The target was a DUF4326 domain-containing protein from an archaeon.

Target sequence: MSSVVDVHKKDGKTPHFDIYIGRQVRFVDWTWDSKWGNYFYQHLDLYEAHIRGSFKWNDLELLKGKVLGCWCITTDKIEPLKCHGQILMKLVREKFK

Starting minibinder sequence: SGEEAAEEAAEARELADATIQELQDQIVTISNVMRANAADRSPKMRSKMRSYRRLDRVARRQLRLKQQ

Co-folded model of the target and the binder:
Amino acid sequence: MSSVVDVHKKDGKTPHFDIYIGRQVRFVDWTWDSKWGNYFYQHLDLYEAHIRGSFKWNDLELLKGKVLGCWCITTDKIEPLKCHGQILMKLVREKFK
Amino acid sequence: SGEEAAEEAAEARELADATIQELQDQIVTISNVMRANAADRSPKMRSKMRSYRRLDRVARRQLRLKQQ
């Protein structure tokens, strides 16, 4: 039930999201609390491995049922895999079947 | 090669604002994934291993710079 939305402004307005999952961006204050940033960028398999092998695996509960905000131009579609938000949706679905 | 240098520069840009903890986590993650796949000799895995070694090199360099 988690989904990913593009946080770029539309009609001058930032879309609604519950949890920002991108990297911190200077001068965008609502990005400063993010803990889900992808520092593996093109290596999504490494991002997944990091989540599975770290304390962030325990924190996946916090993402359950949430709208996740990311700068990636992506959706809740599984394919094609372009964004770490799709990894997070996959892992939440896996952990909380 | 020029392609390898371009990839390394791009990865350095991506990691420039990573924290010490994030870099350490990256190094550990890369090590674990490489160890888990060490027996896989396929061309696809060899290509991934080259990329993992490059990212590891960049992450360790950034970590050293931040610890000075």
């Amino acid at each position: 039930m988690s989904s990913v939305v593009d946080v770029h402004k539309k009609d001058g307005k930032t879309p609604h999201f519950d949890i920002y999952i991108g990297r911190q961006v200077r001068f965008v204050d609502w990005t400063w609390d993010s803990k889900w940033g992808n520092y593996f960028y093109q290596h999504l398999d490494l991002y997944e491995a990091h989540i599975r092998g770290s304390f962030k695996w325990n924190d996946l509960e916090l993402l359950k049922g949430k709208v996740l905000g990311c700068w990636c131009i992506t959706t809740d579609k599984i394919e094609p895999l372009k964004c770490h938000g799709q990894i997070l949706m996959k892992l939440v679905r896996e952990k909380f079947k | 090669s020029g392609e390898e240098a371009a990839e390394e520069a791009a990865e350095a840009r991506e990691l420039a604002d990573a924290t010490i903890q994030e870099l350490q986590d990256q190094i550990v993650t890369i090590s674990n994934v490489m160890r888990a796949n060490a027996a896989d000799r396929s061309p696809k895995m060899r290509s991934k291993m080259r990329s993992y070694r490059r990212l590891d090199r960049v992450a360790r360099r950034q970590l050293r710079l931040k610890q000075q």

All structures and binding outcomes below were computed, and none was measured.

## Round 1

S51F/Y52H was predicted to weaken binding greatly. In the parent, the starting design, Ser51 only grazed target His43, while Tyr52, also in helix 3, hydrogen-bonded to target Asp45 and packed against Asp45 and Leu46. The variant could not be placed reliably, and neither mutation could be blamed alone.

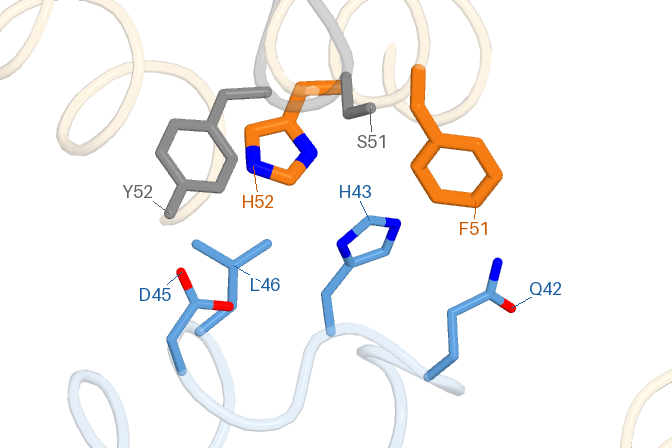
S51F/Y52H near target His43, Asp45 and Leu46, with old side chains gray, new ones orange and target residues blue. Each close-up shows one of several predicted models, with close polar atoms joined by dashes; the text follows the consensus of the predictions, so the two can differ.

## Round 2

With E22L/D25L, predicted affinity was much lower. Both helix 2 leucines kept the packing of the acids they replaced, on target Tyr39 and His50 respectively. However, the binder shifted, separating its Glu14 from target Arg23 and its Leu15 from target Tyr39.

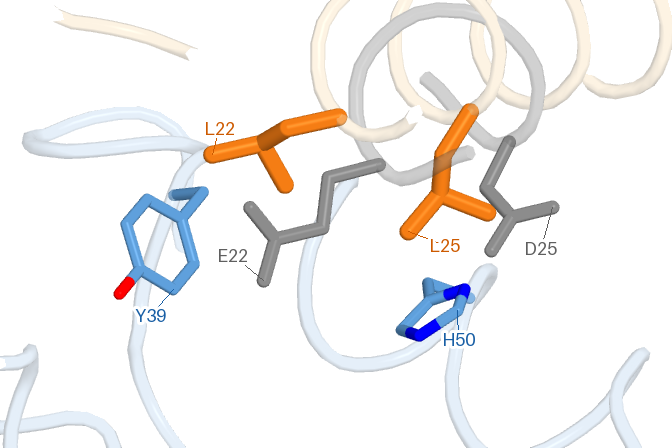
E22L/D25L with target Tyr39 and His50.

## Round 3

The modelled interface deteriorated sharply with D25Y/I30W. In helix 2, Asp25 had rested on target His50, and Ile30 had just reached target Leu46. No dependable pose emerged, possibly because the two aromatic side chains needed too much room.

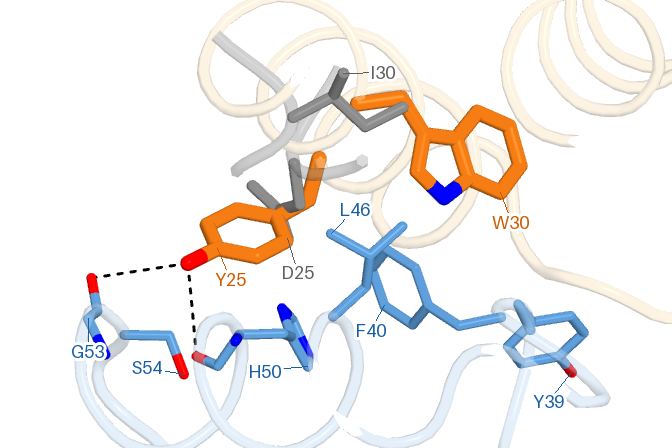
D25Y/I30W near target Phe40, Leu46 and His50.

## Round 4

E22Q was predicted to strengthen binding and became the parent. Gln22 packed on target Tyr39 as Glu22 had, so the contacts did not explain the gain. A neutral amide of similar size may suit this aromatic neighbour better than a carboxylate does.

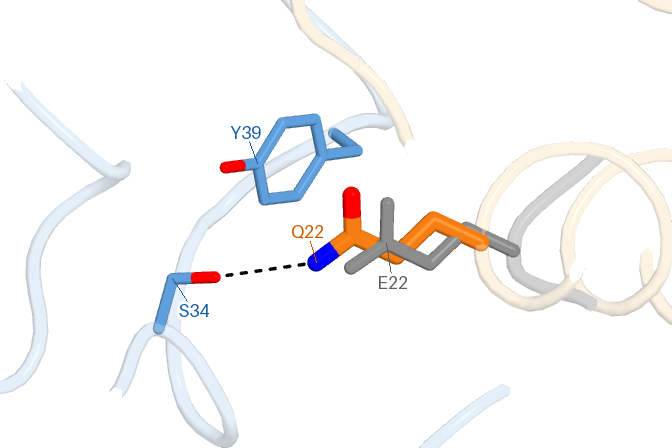
E22Q with target Ser34 and Tyr39.

## Round 5

E14R/D25R was predicted to bind far more weakly. In helix 1, Arg14 still packed on target Tyr41 and made backbone hydrogen bonds, but lacked the salt bridge from Glu14 to target Arg23. Arg25 stayed on target His50 while bringing a positive charge close to Lys56. Both charge reversals plausibly suited these basic target residues poorly.

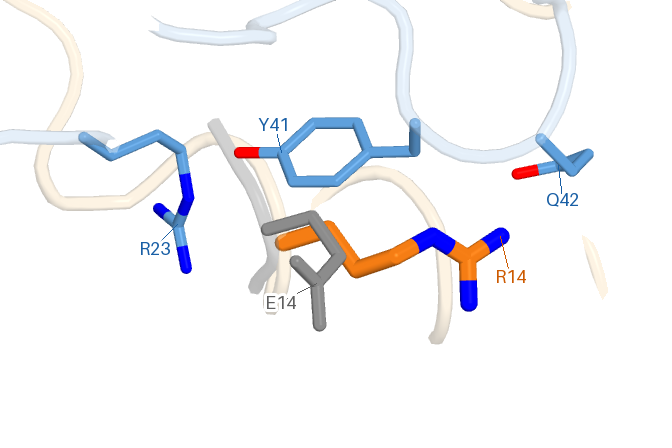
E14R with target Arg23 and Tyr41.

## Round 6

Predicted affinity was much lower for K48N. Both side chains at this helix 3 position made only marginal contact with target Asp45, and binder Glu11 lost its packing on target Tyr41. These changes hardly explained so large a drop, although lysine may have offered a useful attraction to Asp45.

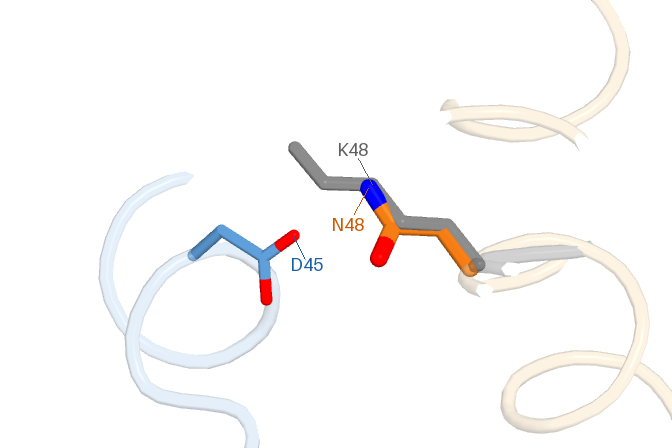
K48N with target Asp45.

## Round 7

E11S/K48D was predicted to weaken binding substantially. In helix 1, Glu11 had packed on target Tyr41 and hydrogen-bonded to His43, whereas the shorter serine held no lasting contact. Asp48 sat near target Asp45, where repulsion was likely. The binder moved, gaining a hydrogen bond from its Thr29 to target His50 but losing contacts with target Arg23 and His43.

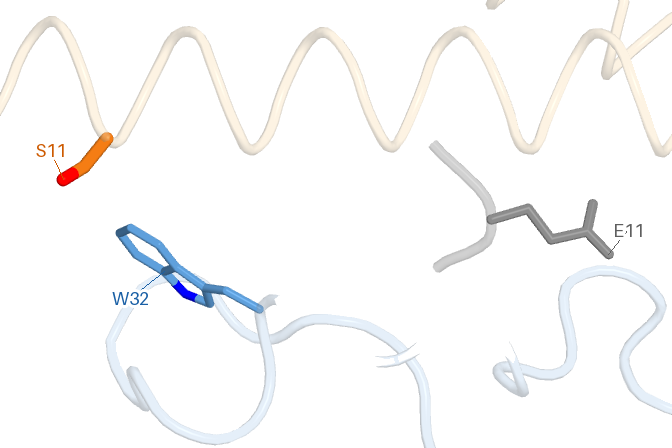
E11S with target Trp32, the old binder overlaid on the new pose.

## Round 8

T29N made the modelled interface deteriorate severely. Thr29, in helix 2, had nestled among target Phe40, Leu46, Ala49 and His50, and the variant had no reliable pose. Asparagine lacks threonine's methyl group and is more polar, which probably suited this largely nonpolar site badly.

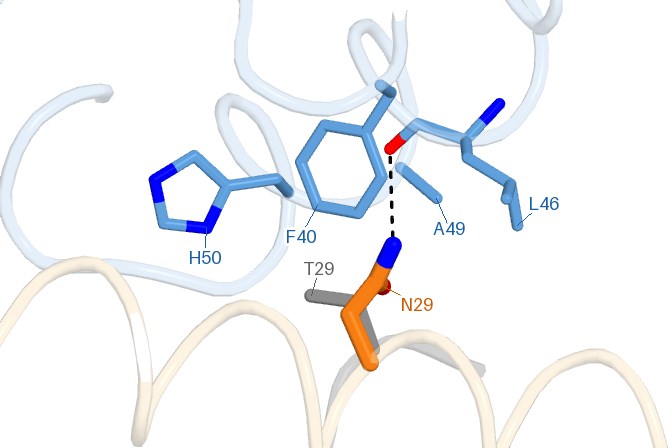
T29N with target Phe40, Leu46, Ala49 and His50.

## Round 9

The T29Y variant was also predicted to bind much more weakly. It too could not be positioned with confidence. The ring was probably too large for the space between target Phe40 and His50, and the two substitutions together suggested a close fit around threonine.

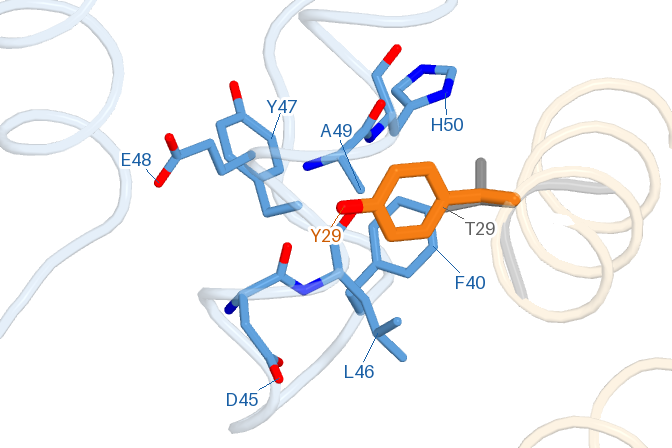
T29Y overlaid on the parent's pose, near target Phe40, Leu46, Ala49 and His50.

## Round 10

Y52N lowered predicted affinity. Asn52 still touched target Leu46 but lost the tyrosine's hydrogen bond and packing with Asp45, presumably for lack of reach. The pose shifted, and helix 1 lost its bonds to target Arg23 and some packing on Tyr41.

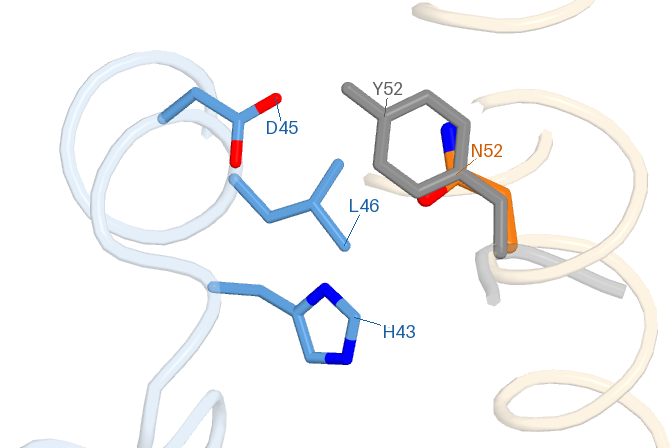
Y52N with target His43, Asp45 and Leu46.

## Round 11

E14D/K48R was predicted to weaken binding. Arg48 turned a marginal contact with target Asp45 into a salt bridge. The shorter Asp14 kept packing on target Tyr41 and gained a backbone hydrogen bond there, but lost both bonds to Arg23. That loss may have outweighed the new bridge, though the mutations were not separated.

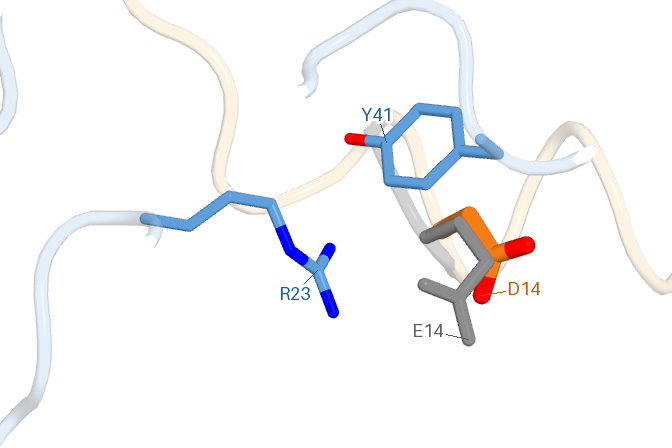
E14D with target Arg23 and Tyr41.

## Round 12

For V33L/Y52R, predicted affinity was far lower. Val33 in helix 2 and Tyr52 had both packed on target Leu46, and Tyr52 had also bonded to Asp45. Arginine could in principle pair with that acid, but the variant yielded no trustworthy pose.

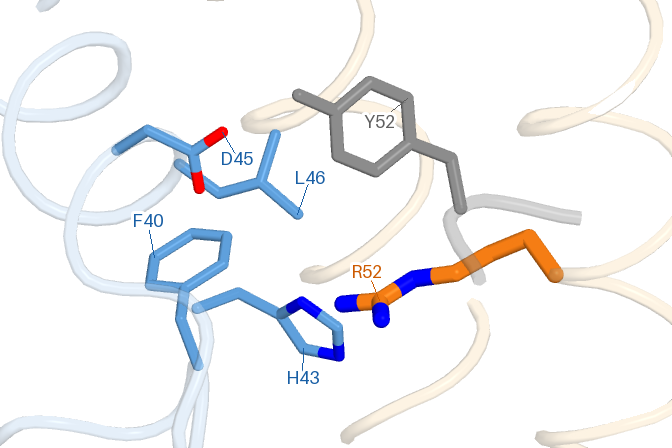
Y52R overlaid on the parent's pose, near target His43, Asp45 and Leu46.

## Round 13

The modelled interface deteriorated markedly with D25E/L55W. Glu25 kept target His50 and added a salt bridge to Lys56. In helix 3, Trp55 extended the leucine's contact with target His43 to Phe40 and Tyr41. Meanwhile, binder Glu14 exchanged its backbone hydrogen bond with target Arg23 for one with Tyr41, and binder Glu11 left Tyr41. The added contacts did not account for the outcome, though the bulky indole may have disturbed helix 1.

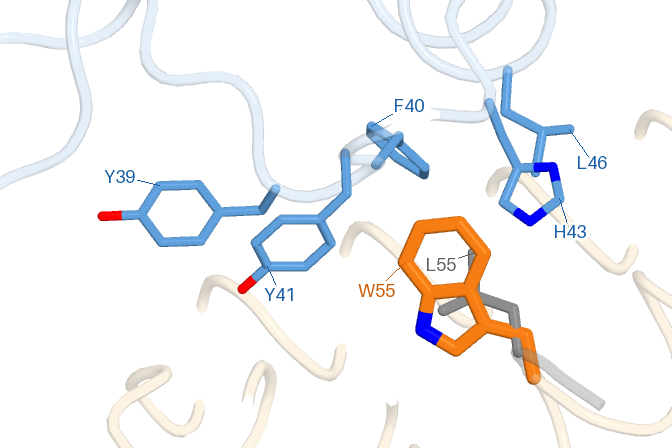
L55W with target Phe40, Tyr41 and His43.

## Round 14

Q22F was predicted to bind much more weakly. Phe22 still packed on target Tyr39, but the binder shifted, and its Glu14 lost both bonds to target Arg23. Leu22 had accompanied a similar shift, suggesting that a hydrophobic side chain here seated the binder differently.

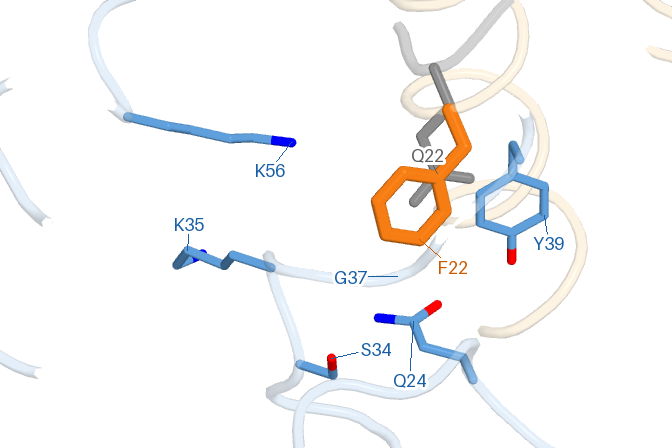
Q22F with target Gln24, Lys35 and Tyr39.

## Round 15

Predicted affinity was lower with D17N. Asp17, in the loop after helix 1, had brushed target Arg23, whereas Asn17 lay loosely against target Gln24, Arg26 and Tyr39. Binder Glu14 lost its backbone hydrogen bond to Arg23, and binder Leu55 left target His43. The negative charge may have helped near these arginines.

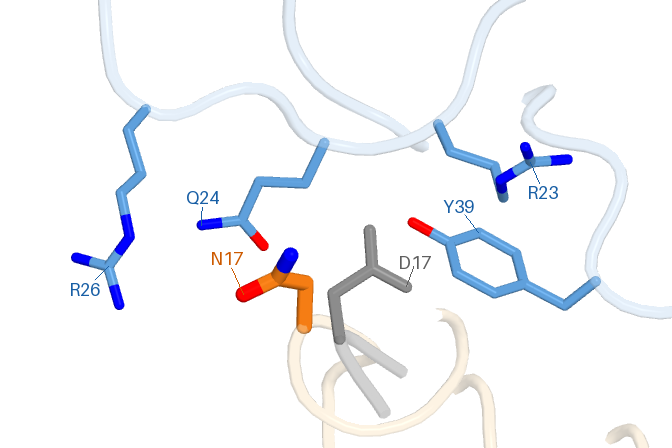
D17N with target Arg23, Gln24, Arg26 and Tyr39.

## Round 16

V33L alone was predicted to weaken binding greatly. Val33 had packed on target Leu46, and with leucine no credible pose was found. The longer side chain probably did not fit, and it could have been enough to explain round 12.

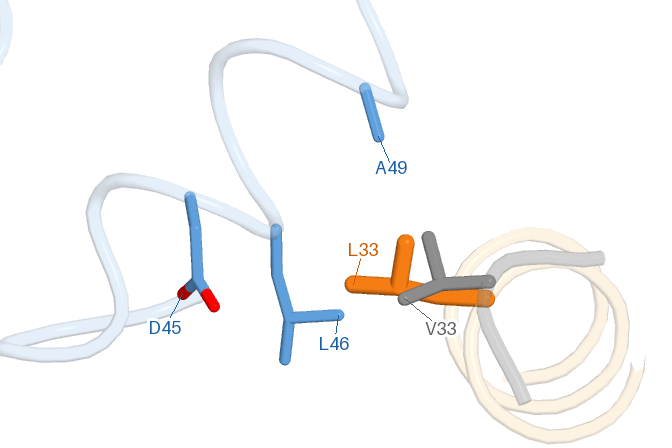
V33L with target Asp45, Leu46 and Ala49.

## Round 17

E14Y raised predicted affinity and became the parent. Tyr14 gave up the salt bridge to target Arg23 but kept the backbone hydrogen bond. It packed on target Arg23, Tyr39 and Tyr41 and hydrogen-bonded to Asn38, including its backbone, while binder Leu55 gained target Phe40. Unlike arginine or aspartate, the ring apparently replaced the ion pair with broader packing.

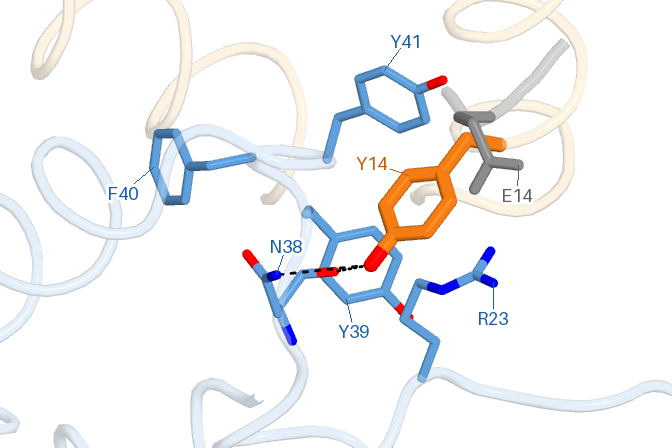
E14Y with target Arg23, Asn38, Tyr39 and Tyr41.

## Round 18

The modelled interface improved with E11L/Q26V, and both mutations were kept. Leu11 packed on target Tyr41 as Glu11 had. In helix 2, Val26 lost the glutamine's hydrogen bond to the target Tyr39 backbone but packed on Tyr39 as well as Phe40. Binder Thr29 and Ile30 gained packing on target Leu46, and binder Tyr52 on target His43, while Tyr14 kept only its bond to the backbone of Asn38. Nonpolar side chains probably suited this aromatic surface, but neither mutation was isolated.

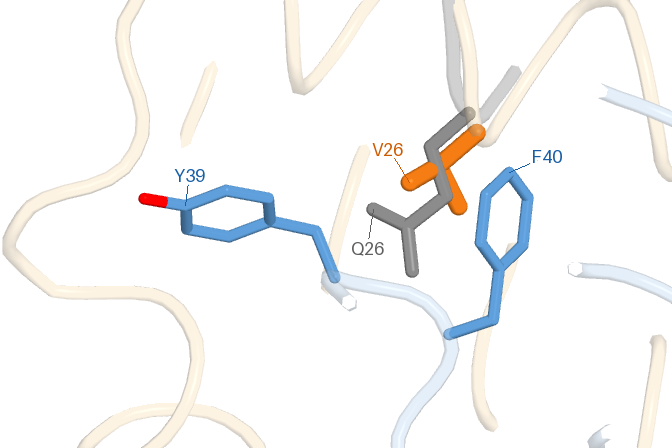
Q26V with target Tyr39 and Phe40.

## Final design and target preferences

The best design carried E11L/E14Y/E22Q/Q26V. Its predicted affinity was much higher than that of the starting design, and its interface was modelled with confidence.

Final sequence: SGEEAAEEAALARYLADATIQQLQDVIVTISNVMRANAADRSPKMRSKMRSYRRLDRVARRQLRLKQQ

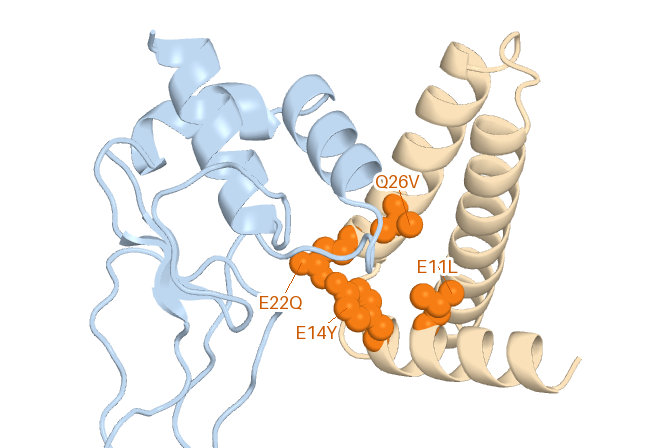
The final complex, with the target pale blue, the binder pale orange and side chains changed from the start as orange spheres.

The predictions favored covering target Tyr39, Phe40 and Tyr41 with nonpolar and aromatic side chains, supplied by binder Leu11, Tyr14, Leu15, Ala18, Val26 and Leu55. Tyr14 also engaged target Arg23 and Asn38. Position 22 did best with neutral, polar glutamine, and position 17 with an acid. Around target Leu46, compact branched residues were preferred, with binder Thr29 and Val33 flanking Ile30. Target Asp45 was best served by binder Tyr52 and by Lys48, which formed a salt bridge with it in the final model. Binder Asp25 remained on target His50, although its replacements were only tested in pairs.

The predictions argued against larger side chains at binder positions 29 and 33, phenylalanine at 22, and asparagine at 17, 29, 48 or 52. Less directly, they disfavored placing like charges near target Asp45 or Lys56. New salt bridges and extra packing did not raise predicted affinity when helix 1 also lost contact with target Arg23.